The surface this binder covered was a strand of the target, flanked on one side by a helix with exposed hydrophobic side chains and on the other by a patch of mixed acidic and nonpolar residues. The target was a bacterial protein annotated as a putative restriction endonuclease domain-containing protein. All structures and binding outcomes here were computed, and none was measured.

Target sequence: MVAIAVRNEVKFTYEDYLTYDIDSDRRYELIGGEFFMSPAPNMWHQRISREIEFRIICLLRETGLGEVFNAPCDVVLSNEDVVQPDIIFISKENQQIITQDNIKGSPDLLIEIISKSSAQRDRIIKKAL

Starting minibinder, 80 residues: DDDDEEMEELVELTIKQVRKALKALGKKPDDDAENEGNVPEYRFRSGDKPFVLIPVNIDGDDDDEDLDEFRYRYKRLASR

Folding the sequences together gives this model.
């Protein structure tokens, strides 16, 4: 059987992402031209994210290997891929991707904290257009 | 070769910090018996530049369904 993957081929772009006005309670990502939405992180997510970030900041201050950022922060990987990882490491050799407003390019290392609530709500936003 | 060695060292140091953070907060890194908590890493490409993604599962759920939703999301990214 030929499974015709009839993607209706509405692919959103970075320009679409920029014009999409989302309330402050939620993060949106554009992956493969599709919007995904996450609810606000719960308190365990926040505790773990803060602890990881703190330890990485201390490591980077000692080593000078680069810089770390945390969500919310747009990482524009392509015209169809805009992600908001929880923790973003960018090496000093890769600093040119850091702009005034966001990160445009591929960071060296990303950390994503996964919880049941974020996994359950990934596909809601497609209908908002 | 030297770039690969520095990147692998960074990944190892980062995984150590993730493991320490989970331990400090009383979270098991995982429930398998592989020792000091296996923290997976995934390697993706955006254009020609590779990057490393480390998922940290915090819910203590021992099945892979939460990771499967994560993989679905980022598998679409990797297929580019």
């Amino acid at each position: 059987m030929v499974a015709i993957a009839v993607r209706n081929e509405v692919k959103f772009t970075y320009e679409d992402y920029l014009t999409y006005d989302i309330d402050s309670d939620r993060r949106y990502e554009l992956i493969g031209g599709e919007f995904f939405m996450s609810p606000a992180p719960n308190m365990w997510h926040q505790r773990i994210s803060r602890e990881i970030e703190f330890r990485i900041i201390c490591l980077l201050r000692e080593t000078g290997l680069g810089e770390v950022f945390n969500a919310p922060c747009d990482v524009v990987l392509s015209n169809e891929d805009v992600v908001q990882p929880d923790i973003i490491f960018i090496s000093k050799e890769n600093q040119q991707i850091i702009t005034q407003d966001n990160i445009k390019g591929s960071p060296d290392l990303l950390i994503e904290i996964i919880s049941k609530s974020s996994a359950q709500r990934d596909r809601i936003i497609k209908k908002a257009l | 070769d030297d770039d690969d060695e520095e990147m692998e060292e960074l990944v190892e140091l980062t995984i150590k910090q993730v493991r320490k953070a989970l331990k400090a907060l009383g979270k098991k890194p995982d429930d398998d018996a592989e020792n000091e908590g296996n923290v997976p890493e995934y390697r993706f490409r955006s254009g020609d530049k590779p990057f490393v993604l480390i998922p940290v599962n915090i819910d203590g759920d021992d099945d892979d369904e939460d990771l499967d939703e994560f993989r679905y999301r980022y598998k679409r990214l990797a297929s580019r």

The binder's second strand paired with the target through backbone hydrogen bonds running from target D108 to I114. Its first helix lay against target I48, I52 and R55, while arginines on its second helix formed salt bridges with the acidic patch.

Each candidate was made from the best design so far, called the template. Replaced residues always belong to the binder, and the residues they touch belong to the target.

## Candidate 1: V52→L and D59→Y

Strand residue V52 made backbone hydrogen bonds with target D108 and L110. Loop residue D59 touched S115 and bonded to the backbone of K116. The variant's affinity was estimated to be lower than the template's.

L52 kept the pairing and added contact with L109, while Y59 traded the K116 bond for one to N42. That trade may have been costly, though either replacement could have been responsible.

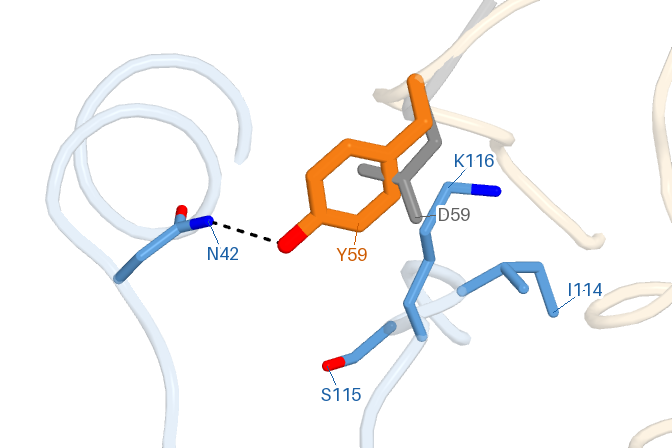
D59→Y beside target N42, S115 and K116, with the old side chain gray, the new one orange and target residues blue. These views use one predicted model apiece and draw its polar contacts as dashes; the text goes by what most predictions agree on, which may be fewer bonds.

## Candidate 2: K27→W and I58→Y

Both loop residues rested on target W44 and I48, and I58 also touched H45, I113 and S115 and made a backbone bond with I114. The prediction was a regression from the template.

W27 found no lasting partner, and Y58 lost H45, I113 and the backbone bond. The two large rings may have fitted poorly around the same patch.

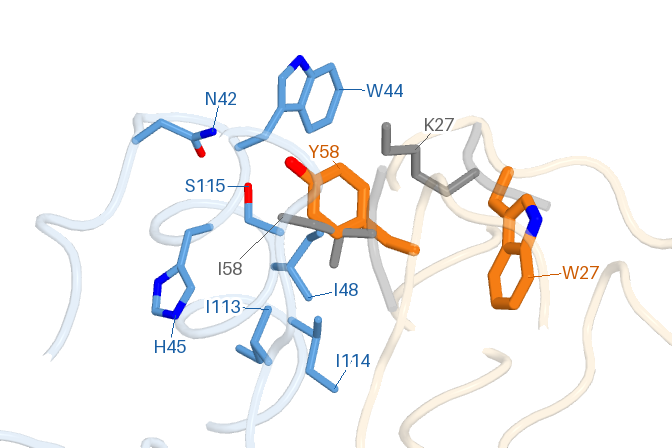
I58→Y and K27→W near target W44, I48 and I114.

## Candidate 3: P55→N and I58→Y

Strand residue P55 only grazed target E112 and I114, while I58 sat between the target's helix and strand. With these replacements, modelled binding held.

N55 leaned on I114. Y58 again lacked the backbone bond, but this time kept its packing partners and hydrogen-bonded to N42, which perhaps compensated.

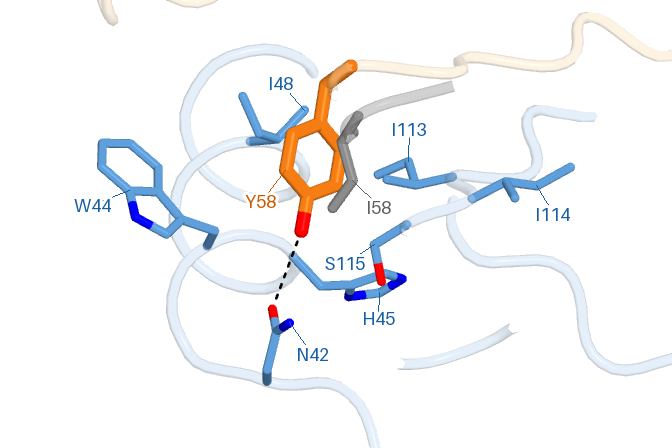
I58→Y among target N42, W44, H45 and I113.

## Candidate 4: D66→Y and E69→F

On the second helix, D66 touched target K116, and E69 sat near the similarly charged D122. The pair was predicted to be affinity-neutral.

Y66 spread over I114 through K116 and A119, and F69 met A119 and D122. Binder R76 stopped packing against target E34, possibly offsetting any benefit.

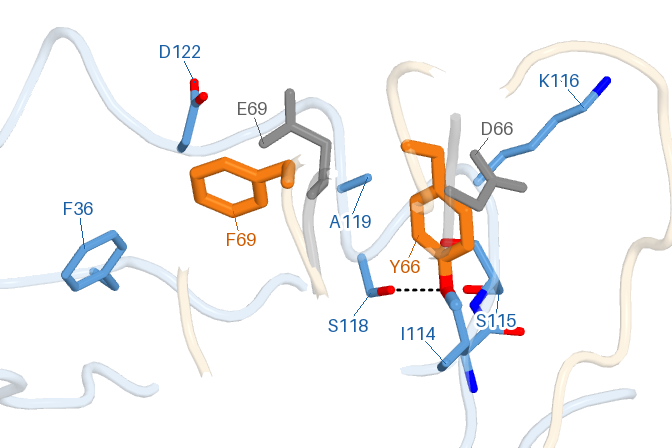
D66→Y and E69→F near target I114, K116, A119 and D122.

## Candidate 5: Q17→M and S46→G

First-helix Q17 lay against target R55, and first-strand S46 bonded to the backbone of target L77. The replacements were computed to be neutral for binding.

M17 added I56, G46 made a backbone bond to S106 instead, and binder R80 lost its salt bridge with target E80. Gains and losses apparently balanced.

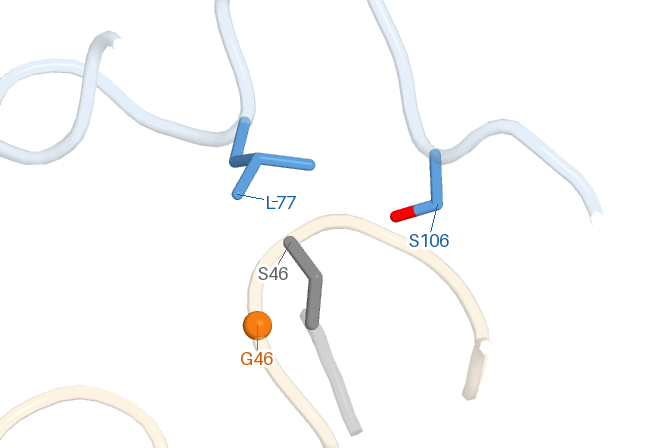
S46→G with target L77 and S106.

## Candidate 6: A21→G and E69→Y

First-helix A21 nestled against target E51 and I52, and E69 faced D122. The predicted interaction kept the template's strength.

Y69 reached F36 and P39 and bonded to the backbone of M37, while G21 made little contact. Glycine removes packing and tends to destabilize helices, so it may have cancelled a gain from the tyrosine.

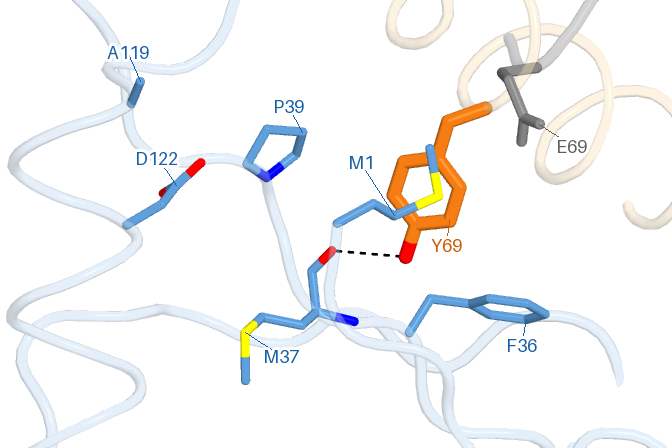
E69→Y with target F36, M37, P39 and D122.

## Candidate 7: K49→R

Strand residue K49 touched target N94 and S106 and formed a salt bridge with D108. Estimated affinity stayed close to the template's.

R49 preserved the bridge and exchanged S106 for a hydrogen bond to S91. Either positive side chain seemed to serve.

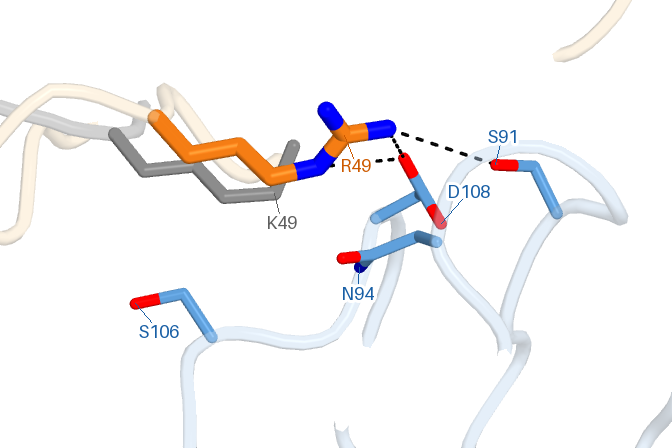
K49→R among target S91, N94, S106 and D108.

## Candidate 8: L22→V and D66→W

First-helix L22 contacted target I48, and D66 contacted K116. The prediction showed essentially no change from the template.

The binder shifted, however: V22 met F89, binder M7 moved onto target W44, R47 and I48, and W66 touched K116 and A119. The first helix seemingly exchanged one hydrophobic fit for a comparable one.

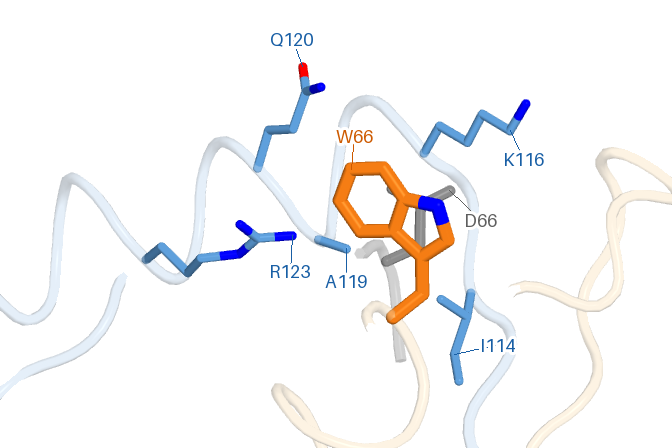
D66→W near target K116 and A119.

## Candidate 9: D59→N

D59 lay against target S115 and K116, bonding to the latter's backbone. Predicted binding held steady.

N59 reproduced those contacts, suggesting that they did not need a negative charge.

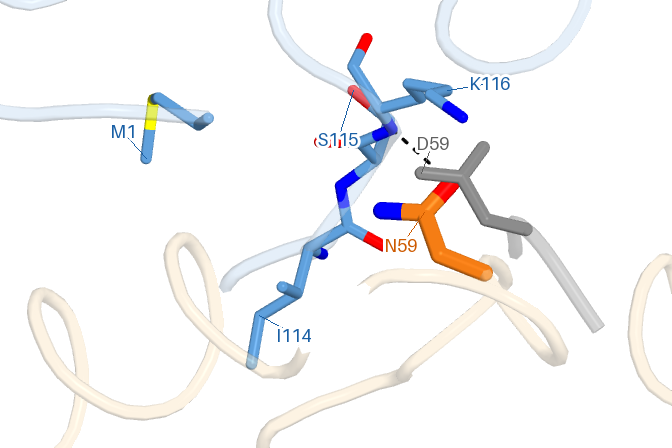
D59→N beside target S115 and K116.

## Candidate 10: E69→Y

E69 still placed its negative charge near target D122. This replacement was predicted to be affinity-enhancing, and the candidate became the template.

Y69 lay on F36 and P39 and hydrogen-bonded to the backbone of M37. Relief of repulsion plus a well-placed ring probably explained the gain. The result also implied that A21→G had masked the benefit in candidate 6.

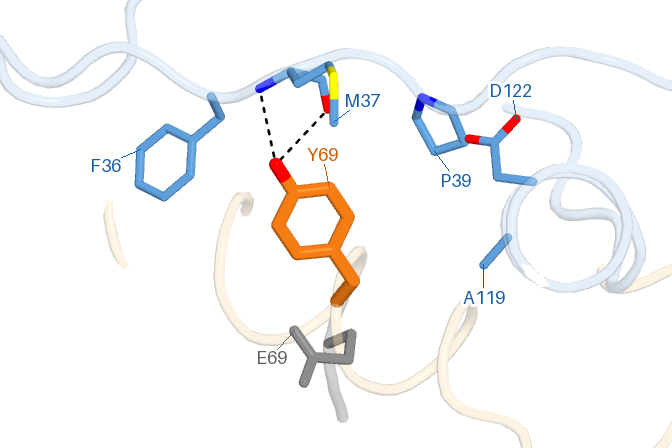
E69→Y near target F36, M37, P39 and D122.

## Candidate 11: I58→A and L77→I

I58 touched target W44, I48, I113 and S115 and bonded to I114. Binder L77, on the second helix, touched the target's own L77 and D81. The pair was computed to be strongly unfavorable for binding.

The binder could not be placed reliably, leaving no contacts to interpret. Alanine may have removed a hydrophobic anchor, but the two effects were not separated.

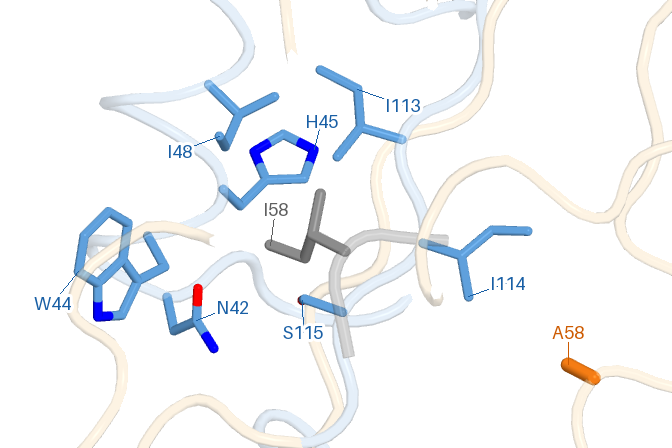
I58→A, laid onto the template's pose, near target W44, I48 and I113.

## Candidate 12: L10→I and Q17→F

On the first helix, L10 touched target F89 and Q17 touched R55. The modelled interaction was about as strong as the template's.

I10 contacted I48 instead, and F17 had no persistent partner. The original contacts were apparently replaceable.

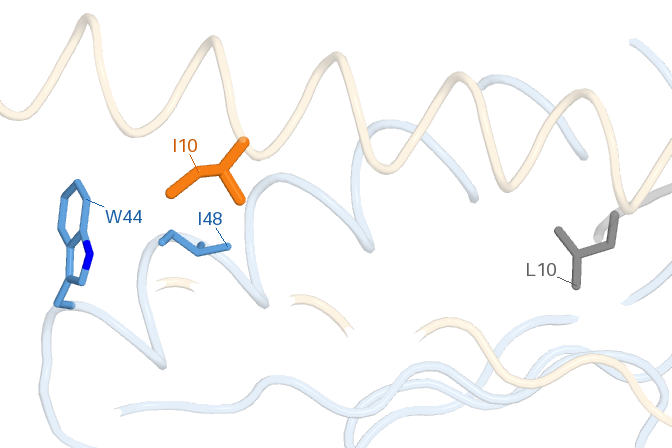
L10→I near target W44 and I48, with the old binder laid onto the new pose.

## Candidate 13: V11→T

First-helix V11 only brushed target L109. The variant's affinity was estimated to be similar to the template's.

T11 did likewise. Threonine resembles valine in shape, and such a marginal contact probably cared little about polarity.

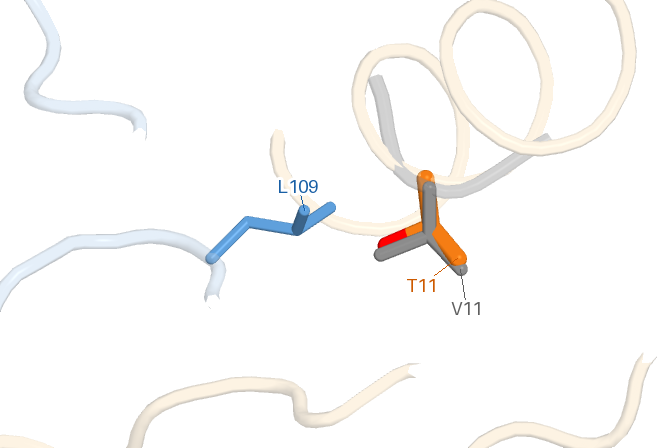
V11→T beside target L109.

## Candidate 14: M7→L and F70→V

First-helix M7 rested on target D108, and second-helix F70 covered E112 and I114. The prediction was an improvement, and both replacements entered the template.

L7 hardly reached D108, while V70 kept both partners. Binder V56 gained contact with target I52, and binder D66 with I114, although some contacts with target I48 and L77 disappeared. A smaller residue at 70 may have let the helix settle closer, but neither replacement was tested alone.

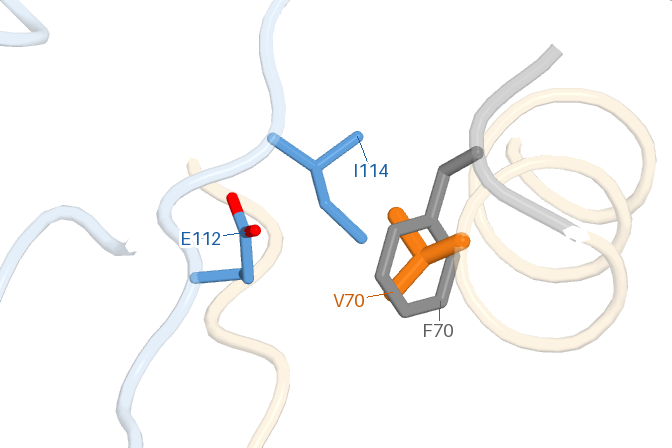
F70→V with target E112 and I114.

## Candidate 15: E6→L and I58→A

First-helix E6 sat near the like charge of target E93, and I58 still bridged W44, I48 and I113. Predicted binding worsened sharply.

No trustworthy arrangement of the complex emerged. This candidate shared I58→A with candidate 11, making the missing isoleucine the likeliest cause of both results.

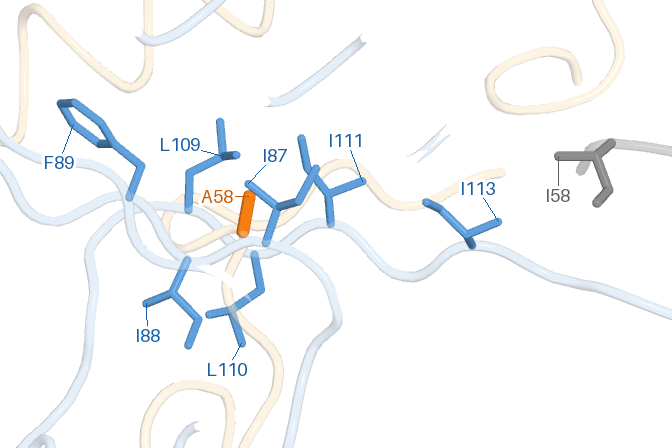
I58→A, laid onto the template's pose, with target F89, L109, I111 and I113.

## Candidate 16: P55→V and L77→I

P55 skimmed target E112 and I114, while binder L77 touched target I31, L77 and D81. The pair was classed as enhancing predicted affinity, and both were carried forward.

V55 packed against I114 and I77 kept the same partners, though binder K49 lost its salt bridge. Valine suits a strand better than proline does, a plausible but unisolated explanation. Isoleucine's acceptability at 77 further implicated I58→A in candidate 11.

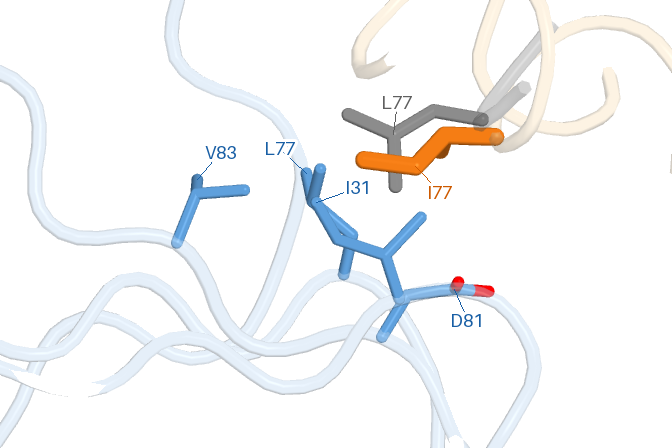
Binder L77→I among target I31, L77, D81 and V83.

## Candidate 17: V52→T and D66→L

V52 paired with target D108 and L110 and touched L109, while D66 touched I114. The replacements were predicted to be unfavorable for binding.

Both new residues kept those contacts, which therefore did not explain the loss. Placing threonine's hydroxyl against nonpolar L109 was one possible cost.

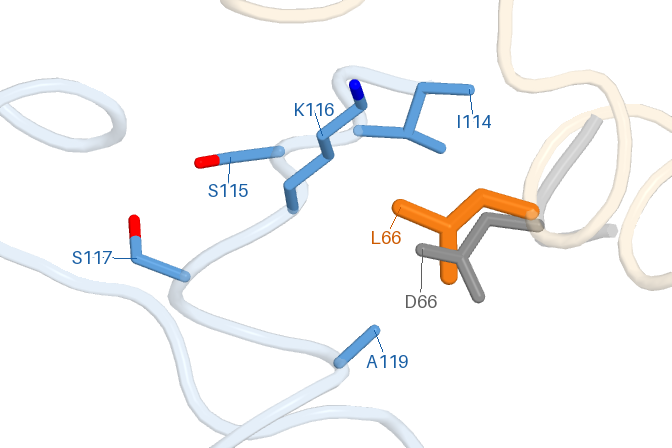
D66→L near target I114 and K116.

## Candidate 18: F44→R and K49→R

First-strand F44 had no stable contact with the target, and K49 touched S106. The modelled interaction lost strength against the template.

R44 nevertheless bonded to the backbone of target L77, and R49 engaged N94 and S106 and restored the D108 salt bridge. Since K49→R had been neutral earlier, suspicion fell on losing the phenylalanine.

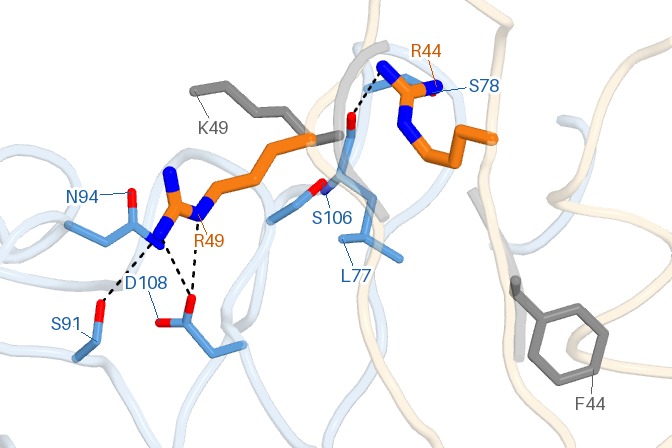
K49→R and F44→R with target L77, N94, S106 and D108.

## Candidate 19: F44→R

F44, with no regular partner on the target, was now replaced alone. Estimated affinity fell below the template's.

R44 made no lasting contact either, so direct contacts offered little explanation. The phenylalanine may have supported the binder's own fold.

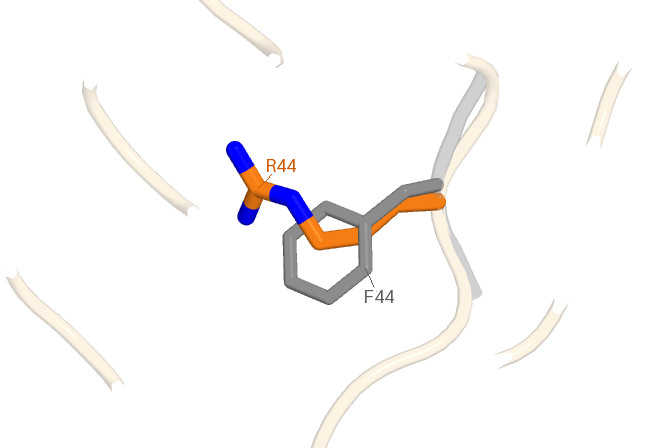
F44→R, with no target residue close enough to draw.

## The final design

Candidate 16 was the best overall, carrying M7→L, P55→V, E69→Y, F70→V and L77→I. It was predicted to bind far better than the starting design, with a confidently modelled interface.

Final sequence: DDDDEELEELVELTIKQVRKALKALGKKPDDDAENEGNVPEYRFRSGDKPFVLIVVNIDGDDDDEDLDYVRYRYKRIASR

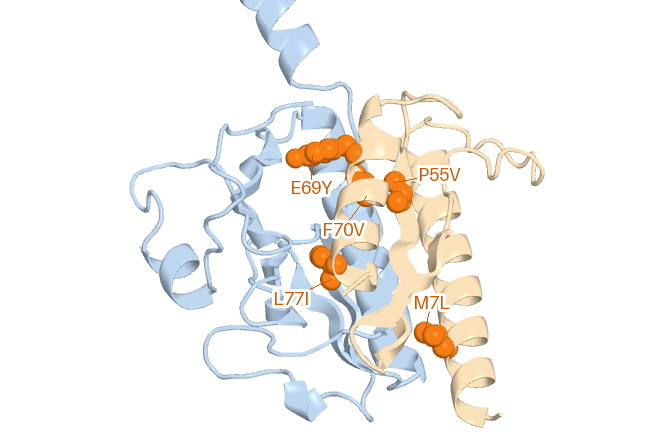
The final complex, with the target pale blue, the binder pale orange and side chains that differ from the start as orange spheres.

## What this target wants

The predictions favored a binder built around strand pairing, with positions 52, 54 and 56 bonding to the target backbone from D108 to I114. A substantial side chain at 58 appeared important: isoleucine served, and tyrosine was tolerated in one of two pairings. On the first helix, nonpolar V18, A21, L22 and L25 covered target I48 and I52.

On the second helix, tyrosine at 69, facing target F36, was the only replacement to improve predicted binding by itself. Binder R73, R76 and R80 matched the acidic patch. Leucine at 7 with valine at 70, and valine at 55 with isoleucine at 77, were favored as pairs.

The predictions argued against alanine at 58, arginine at 44 and probably glycine at 21. Less certainly, they discouraged tryptophan at 27 and replacing V52, both tried only alongside other changes. Extra contacts alone often brought no predicted gain.